The target was an SRPBCC family protein from Bacillales. Its binding site had two parts, a loop running into a strand and a nearby helix, each offering hydrophobic side chains with lysines close by.

Target sequence: MPSGTHIMMLEIPIDKVWGGFVSDMNNWAPLVPGYIDHQMINQRQSTWKFKGDIGILQKKVALRINIKKWIEPNTVIFDLTGMNDMIEGNGSFIAEEITRNQTQIRGGDLNISAGGIKGPMVNSVLKSIVPKTIENLTEAVANRIVKVEAIVK

The starting design was a 75-residue minibinder with two helices: NEEEERERYIQRLIPLFKEFLVEEAAETRREMKEKGESKDEEEIDRLIARAYRRQLDQFVRLLRKQAEEEAEEEQ

Structure prediction before any mutation:
């Protein structure tokens, strides 16, 4: 099963990490590789569009994200489904307070798969790209949070 | 044997990826015409054909690498 996770340590209190993740989404979202746009439907549901960059033949993917669990200041658990594809998955953003000024974040814990006749082919591609994508995504979010916190201080 | 079964599996996936590439090529050609970035139909076709071959080759290599990794895990 295609999957990915990435763990980072931030020298920032957990409440500020959480605030940056939640309140600053419009600023960190464009930093995700392949990002085209996103639209919030409501507090728990959103749509996201990405473009795979595998040369001139680029695949656009549209996903619906549904937040299943939201526990401030440390947990977001979500489902994703393809809007034009038979893609489905689940993932999380988990924060853990290590010390008053240190927070560990775990991004992804993503499990994703494609169904249908082409599913096995798509899953082979996903196995090769998901781990790095999650690493890049988690790092982009973390770097934005750190940058914003440095400016405010 | 297991090696032959893995090769058969790979051979079943290649046509599916080719179908994917044909669909993406049609979409890409449509987008290039809409933007007007290239006026030469032959240039568009050459770019797409090159991308098709490159991406197909990359996919086959990916499948071979995954098959080798599975064999090592089983032994």

All structures and changes in binding described here came from computational assessment of predicted interfaces, and none was measured.

In the starting model, binder Leu13, Leu16, Phe17, Phe20 and Phe59 gathered around Met121 on the target helix, while binder Gln66 hydrogen-bonded to target Ser124. Binder Thr28, Ala51 and Gln55 met Leu57 in the target loop. Binder Glu23, Glu24 and Glu31 formed salt bridges with target Lys118, Lys59 and Lys60, respectively. This design served as the initial running best.

The first candidate combined Phe17Trp and Phe59Gly. Benchmarked against the running best, it ranked far lower for predicted binding. Phe17, on the binder's first helix, had rested against target Met121, and Phe59, on the second, against target Met121 and Val125. The variant could not be placed reliably on the target. Tryptophan may have crowded this patch, while glycine removed a ring and may have weakened the helix, but their effects could not be separated.

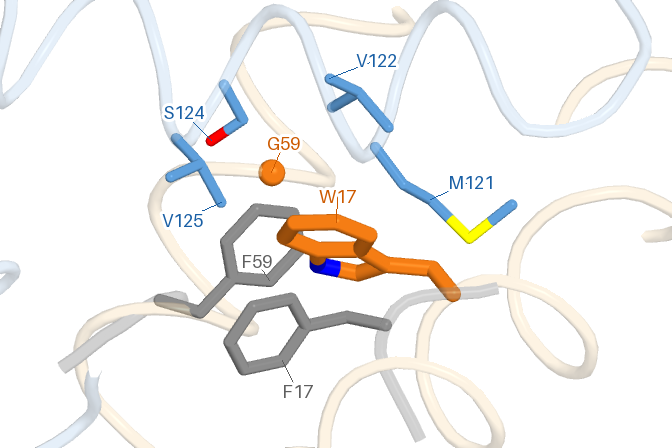
Phe17Trp and Phe59Gly are shown near target Met121, Val122, Ser124 and Val125, with old side chains in gray, new ones in orange and target residues in blue. Dashes in these pictures mark polar contacts in a single prediction; a bond that most other predictions lack is treated as absent in the text.

In comparison to the running best, the binder carrying Ile48Leu showed essentially no change in predicted affinity. Either side chain at this second-helix position only grazed target Leu57, so exchanging the isomers probably mattered little. The model also lost the bridge from binder Glu31 to target Lys60 and the contact of binder Ala51 with target Ile56, without evident cost. The substitution was not kept.

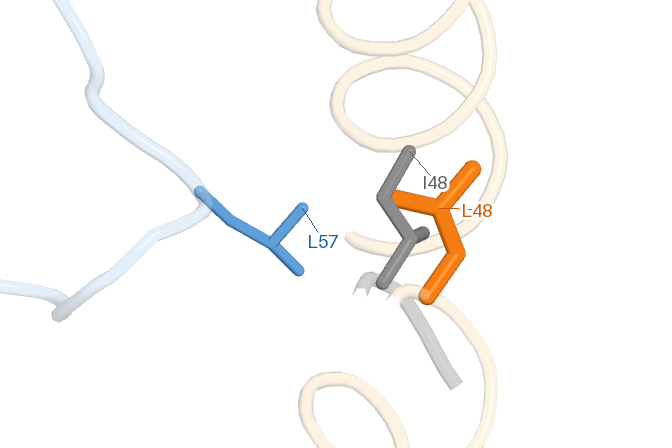
Ile48Leu is shown beside target Leu57.

For Gln66Tyr, the bottom line was much poorer predicted binding. Gln66, late in the second helix, had lain against target Ser124 and hydrogen-bonded to both its side chain and its backbone. With tyrosine, no dependable binding arrangement emerged. A rigid, bulky ring presumably could not reproduce the bonds of a flexible amide.

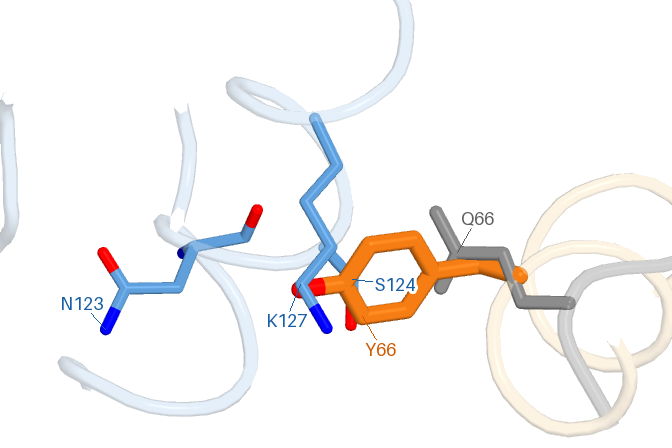
Gln66Tyr is overlaid on the earlier design's pose, near target Asn123, Ser124 and Lys127.

Glu41Asp and Leu63Val, when placed together in the running best, shifted predicted binding favorably. Both lay on the second helix. Position 41 had no lasting contact with the target before or after, and position 63 only brushed target Ser124 as either leucine or valine. The contacts therefore did not explain the gain, and neither substitution could be credited alone. Both were carried forward in the new running best.

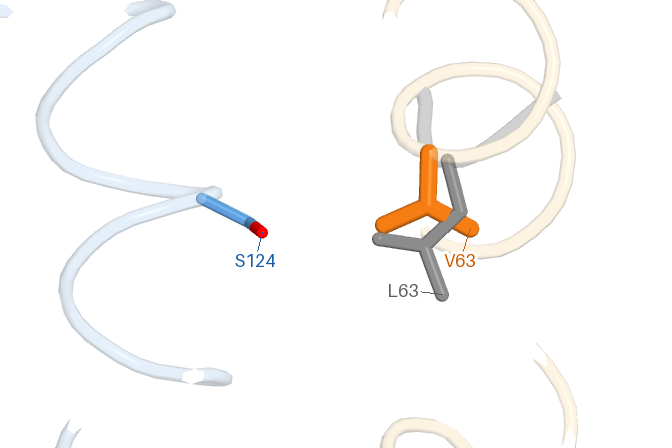
Leu63Val is shown beside target Ser124.

Set against this new running best, the Phe59Leu variant ranked far lower for modelled binding. The phenylalanine had covered target Met121 and Val125, whereas the leucine variant found no convincing fit. Because leucine is also hydrophobic, the result suggested that this position needed the reach or flat face of the ring as well as its nonpolar character.

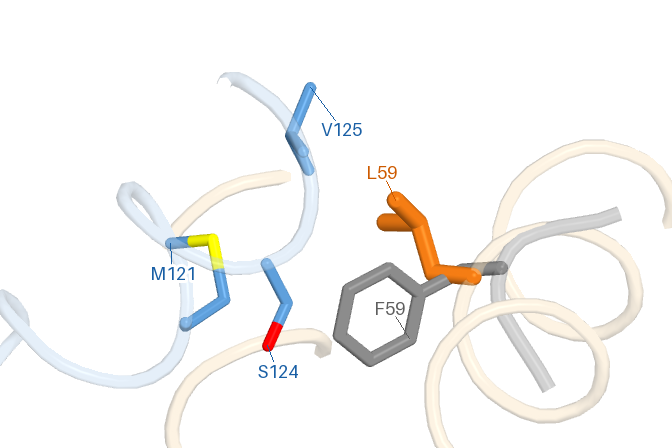
Phe59Leu is shown with target Met121, Ser124 and Val125.

Compared with the running best, the binder carrying Leu13Lys showed a large loss of predicted affinity. Leu13, on the first helix, had nestled against target Pro120 and Met121, and with lysine the complex was no longer well defined. Neither target side chain could compensate for a charge, so the likely penalty was the placing of an ammonium group against a nonpolar surface.

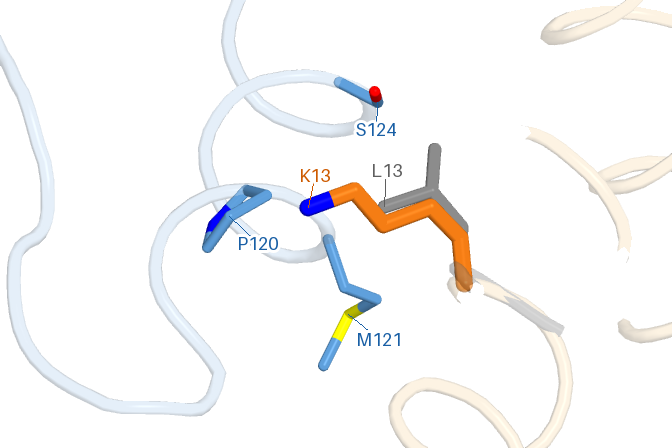
Leu13Lys is overlaid on the earlier design's pose, near target Pro120, Met121 and Ser124.

The verdict on Glu24Gln was improved predicted binding. In the running best, Glu24 on the first helix had touched target Leu57 and Lys59 and formed a salt bridge with the lysine. Glutamine gave up the bridge, kept both neighbors and also reached target Gln58. A neutral amide of similar size may have settled along the loop more easily, since it costs less to withdraw from water than a carboxylate. This candidate became the running best.

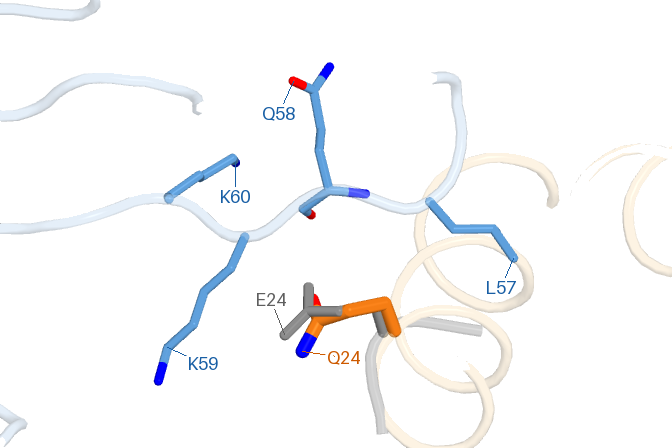
Glu24Gln is shown with target Leu57, Gln58, Lys59 and Lys60.

Tyr9Phe and Gln55His, introduced together into the running best, shifted computed binding sharply for the worse. Tyr9, on the first helix, had only skimmed target Pro120. Gln55, on the second, had hydrogen-bonded to the backbone of target Ile54, Ile56 and Leu57 while lying against Gly55 and Leu57. The variant had no trustworthy placement. Histidine's inability to match the amide's geometry was the more plausible cause, although the pairing left this unproven.

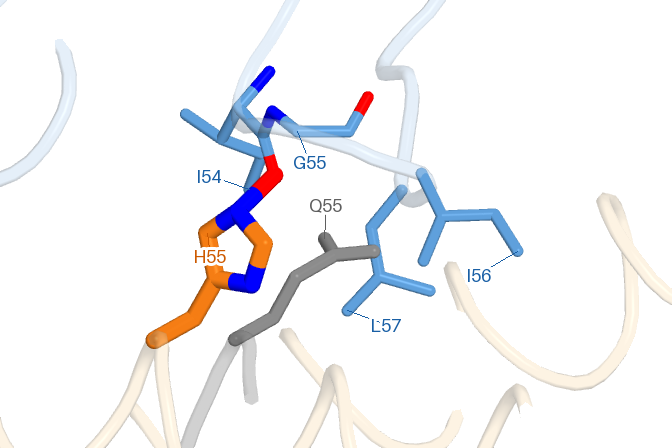
Gln55His is shown with target Ile54, Gly55, Ile56 and Leu57.

Leu13Lys was then tried in the design that now contained Gln24. Benchmarked against that running best, it again ranked far lower for predicted binding. The leucine's contacts with target Pro120 and Met121 gave way to an unresolved complex. The gain at the target loop apparently did not make a charge tolerable at the target helix.

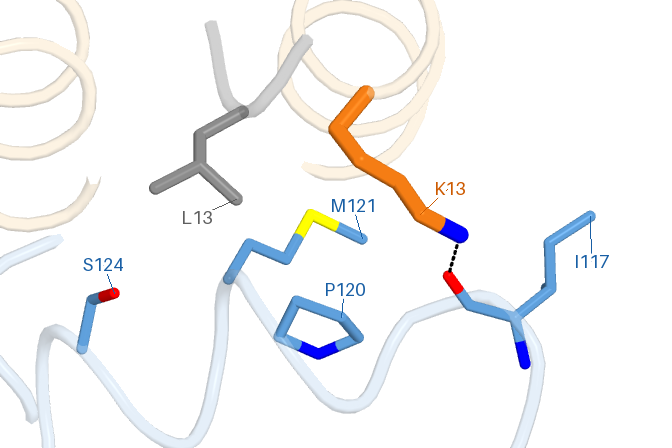
Leu13Lys is shown with target Ile117, Pro120, Met121 and Ser124.

Relative to the running best, the binder carrying Glu31Asn showed a steep loss of expected affinity. Glu31, on the first helix, had paired with target Lys60, and the asparagine variant could not be positioned with any assurance. A shorter, neutral side chain cannot form that salt bridge. However, the bridge had vanished harmlessly in the Ile48Leu model, where the glutamate itself remained, so its loss may not have been the whole explanation.

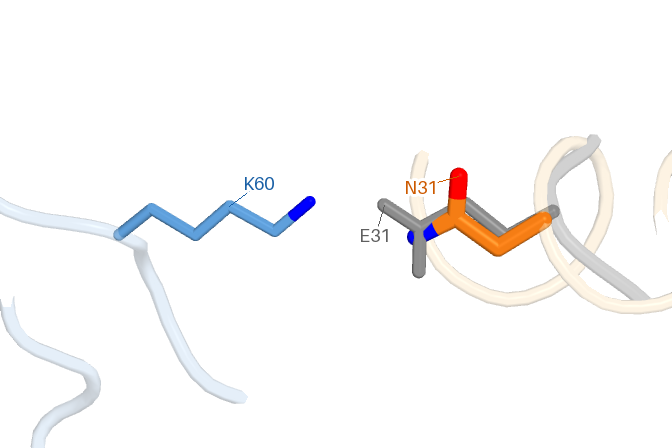
Glu31Asn is overlaid on the earlier design's pose, beside target Lys60.

The net result of Glu73Ala was that predicted binding stayed about the same. This position, near the end of the second helix, made no persistent contact with the target as either residue, which probably explained why its charge was dispensable. The running best retained glutamate.

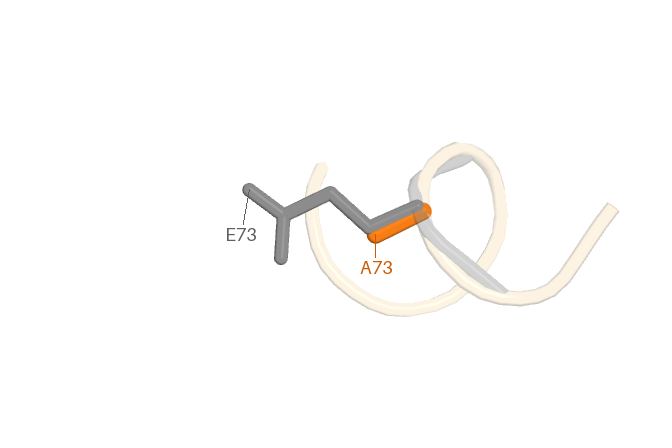
Glu73Ala is shown with no target residue near enough to be drawn.

Leu13Lys and Arg54Lys, when placed in the running best, caused a large unfavorable shift in modelled binding. Binder Arg54, on the second helix, had no steady partner on the target, whereas Leu13 had lain against target Pro120 and Met121. No reliable complex was obtained. Since Leu13Lys alone had been enough for such a loss, this candidate revealed little about Arg54Lys.

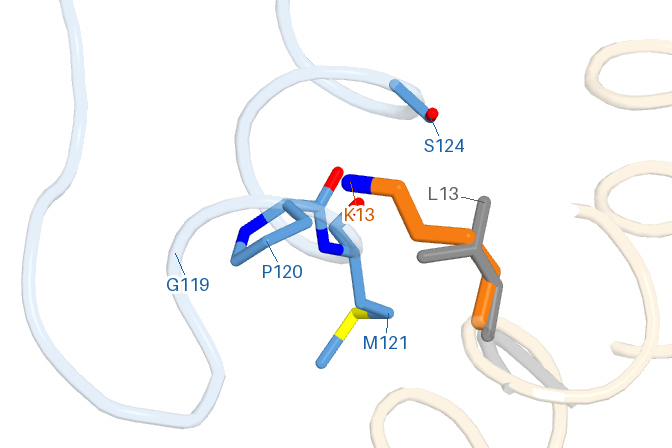
Leu13Lys is overlaid on the earlier design's pose, near target Gly119, Pro120, Met121 and Ser124.

Judged against the running best, the Gln55Ala variant ranked lower for predicted binding. Alanine touched target Ile54, but its methyl group could not replace the glutamine's hydrogen bonds to the loop backbone. Elsewhere, binder Leu21 lost contact with target Leu57, and binder Gln24 with target Leu57 and Gln58. These wider losses suggested that Gln55 helped hold the loop against both binder helices, and it stayed in the design.

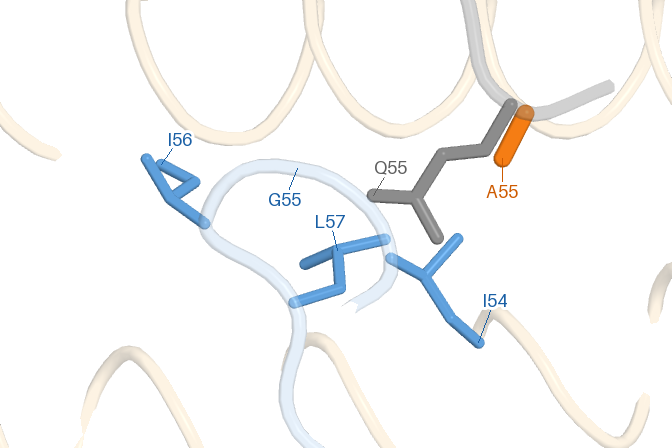
Gln55Ala is shown with target Ile54, Gly55, Ile56 and Leu57.

In comparison to the running best, the binder carrying Leu13Lys and Ile48Leu showed a large drop in computed affinity. Leu13 had engaged target Pro120 and Met121, Ile48 had scarcely reached target Leu57, and the double variant had no clear docking arrangement. The earlier single substitutions pointed to the lysine as the cause, because Ile48Leu alone had been roughly neutral.

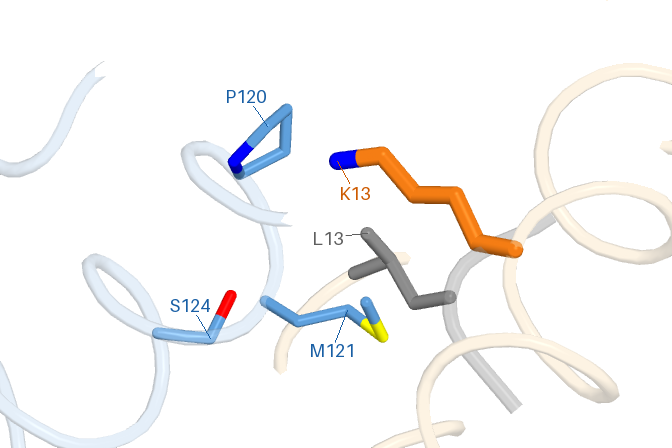
Leu13Lys is shown with target Pro120, Met121 and Ser124.

For Gln24Leu with Asp40Asn, the bottom line was far poorer predicted binding. Position 40, in the binder's connecting loop, made no steady target contact in either form. Leu24 kept target Lys59 but lost Leu57 and Gln58, and the binder shifted on the target. Binder Phe20 gained contact with target Val125, Thr28 a hydrogen bond to the backbone of target Gln58, and Glu31 a bridge to target Lys51. Meanwhile, binder Leu13, Leu16 and Leu21 parted from target Met121, Lys118 and Leu57, respectively. The new contacts apparently did not repay the lost packing. Leucine was the likelier cause, though it was not tested alone.

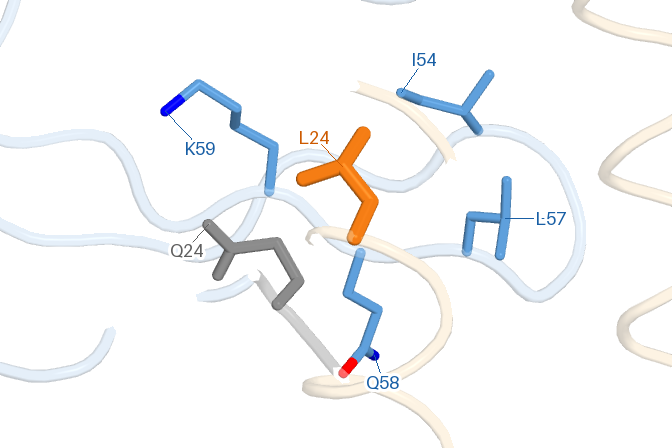
Gln24Leu is shown with target Ile54, Leu57, Gln58 and Lys59.

Ser38Gly and Glu43Asp, added to the running best, moved predicted binding strongly in the unfavorable direction. Neither position 38, in the binder's loop, nor position 43, on its second helix, held a target contact before or after. Even so, binder Leu21 lost target Leu57, and binder Gln24 lost target Leu57 and Gln58. Direct contacts did not explain this. Glycine adds flexibility and aspartate favors helices less than glutamate, so an indirect effect on the binder's shape was possible.

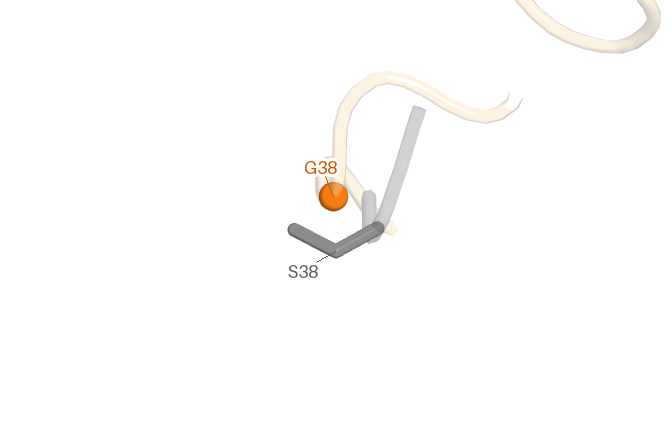
Ser38Gly is shown with no target residue near enough to be drawn.

Benchmarked against the running best, the variant with Gln24Leu and Gln66Glu ranked far lower for predicted binding. Leu24 again kept only target Lys59, while Glu66 exchanged the hydrogen bonds to target Ser124 for a salt bridge with target Lys127. Binder Glu27 gained a bridge to target Lys60. As in the previous Gln24Leu candidate, binder Phe20 and Thr28 gained contacts while Leu13, Leu16 and Leu21 lost them. The recurrence implicated Leu24 in the rearrangement, but the share of the loss due to Gln66Glu remained unknown.

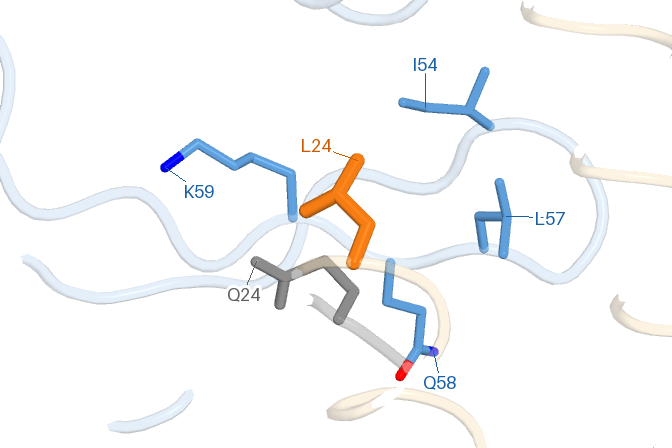
Gln24Leu is shown beside target Ile54, Leu57, Gln58 and Lys59.

The best design overall carried Glu24Gln, Glu41Asp and Leu63Val. It ranked far above the starting design for predicted binding, although its modelled interface was only moderately certain.

Final sequence: NEEEERERYIQRLIPLFKEFLVEQAAETRREMKEKGESKDDEEIDRLIARAYRRQLDQFVRLVRKQAEEEAEEEQ

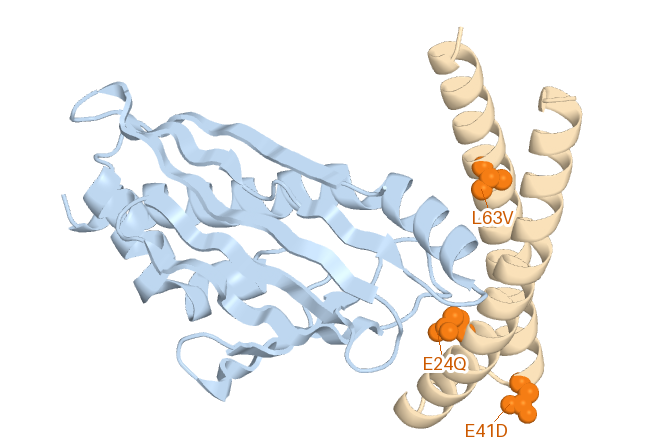
The whole final complex is shown with the target in pale blue, the binder in pale orange and the side chains from Glu24Gln, Glu41Asp and Leu63Val as orange spheres.

Taken together, the predictions favored a binder that surrounded target Met121 with hydrophobic side chains, supplied by Leu13, Leu16, Phe17, Phe20 and Phe59, and met target Leu57 with Leu21, Ala25, Thr28 and Ala51. They favored glutamine at binder position 55 to bond with the target loop's backbone, at 66 to bond with target Ser124, and at 24 to lie along target Leu57 to Lys59. Binder Glu23, Glu31 and Glu70 paired with target Lys118, Lys60 and Lys127, although only Glu31 among them was tested.

The changes to avoid, by these predictions, were lysine at binder position 13, a smaller side chain at 59, a bulky ring at 66, removal of the amide at 55, asparagine at 31 and probably leucine at 24. Substitutions in and near the binder's connecting loop also warranted care, even without target contacts. A salt bridge was no guarantee of better modelled binding, which more often went with preserved hydrophobic packing and well-placed neutral amides.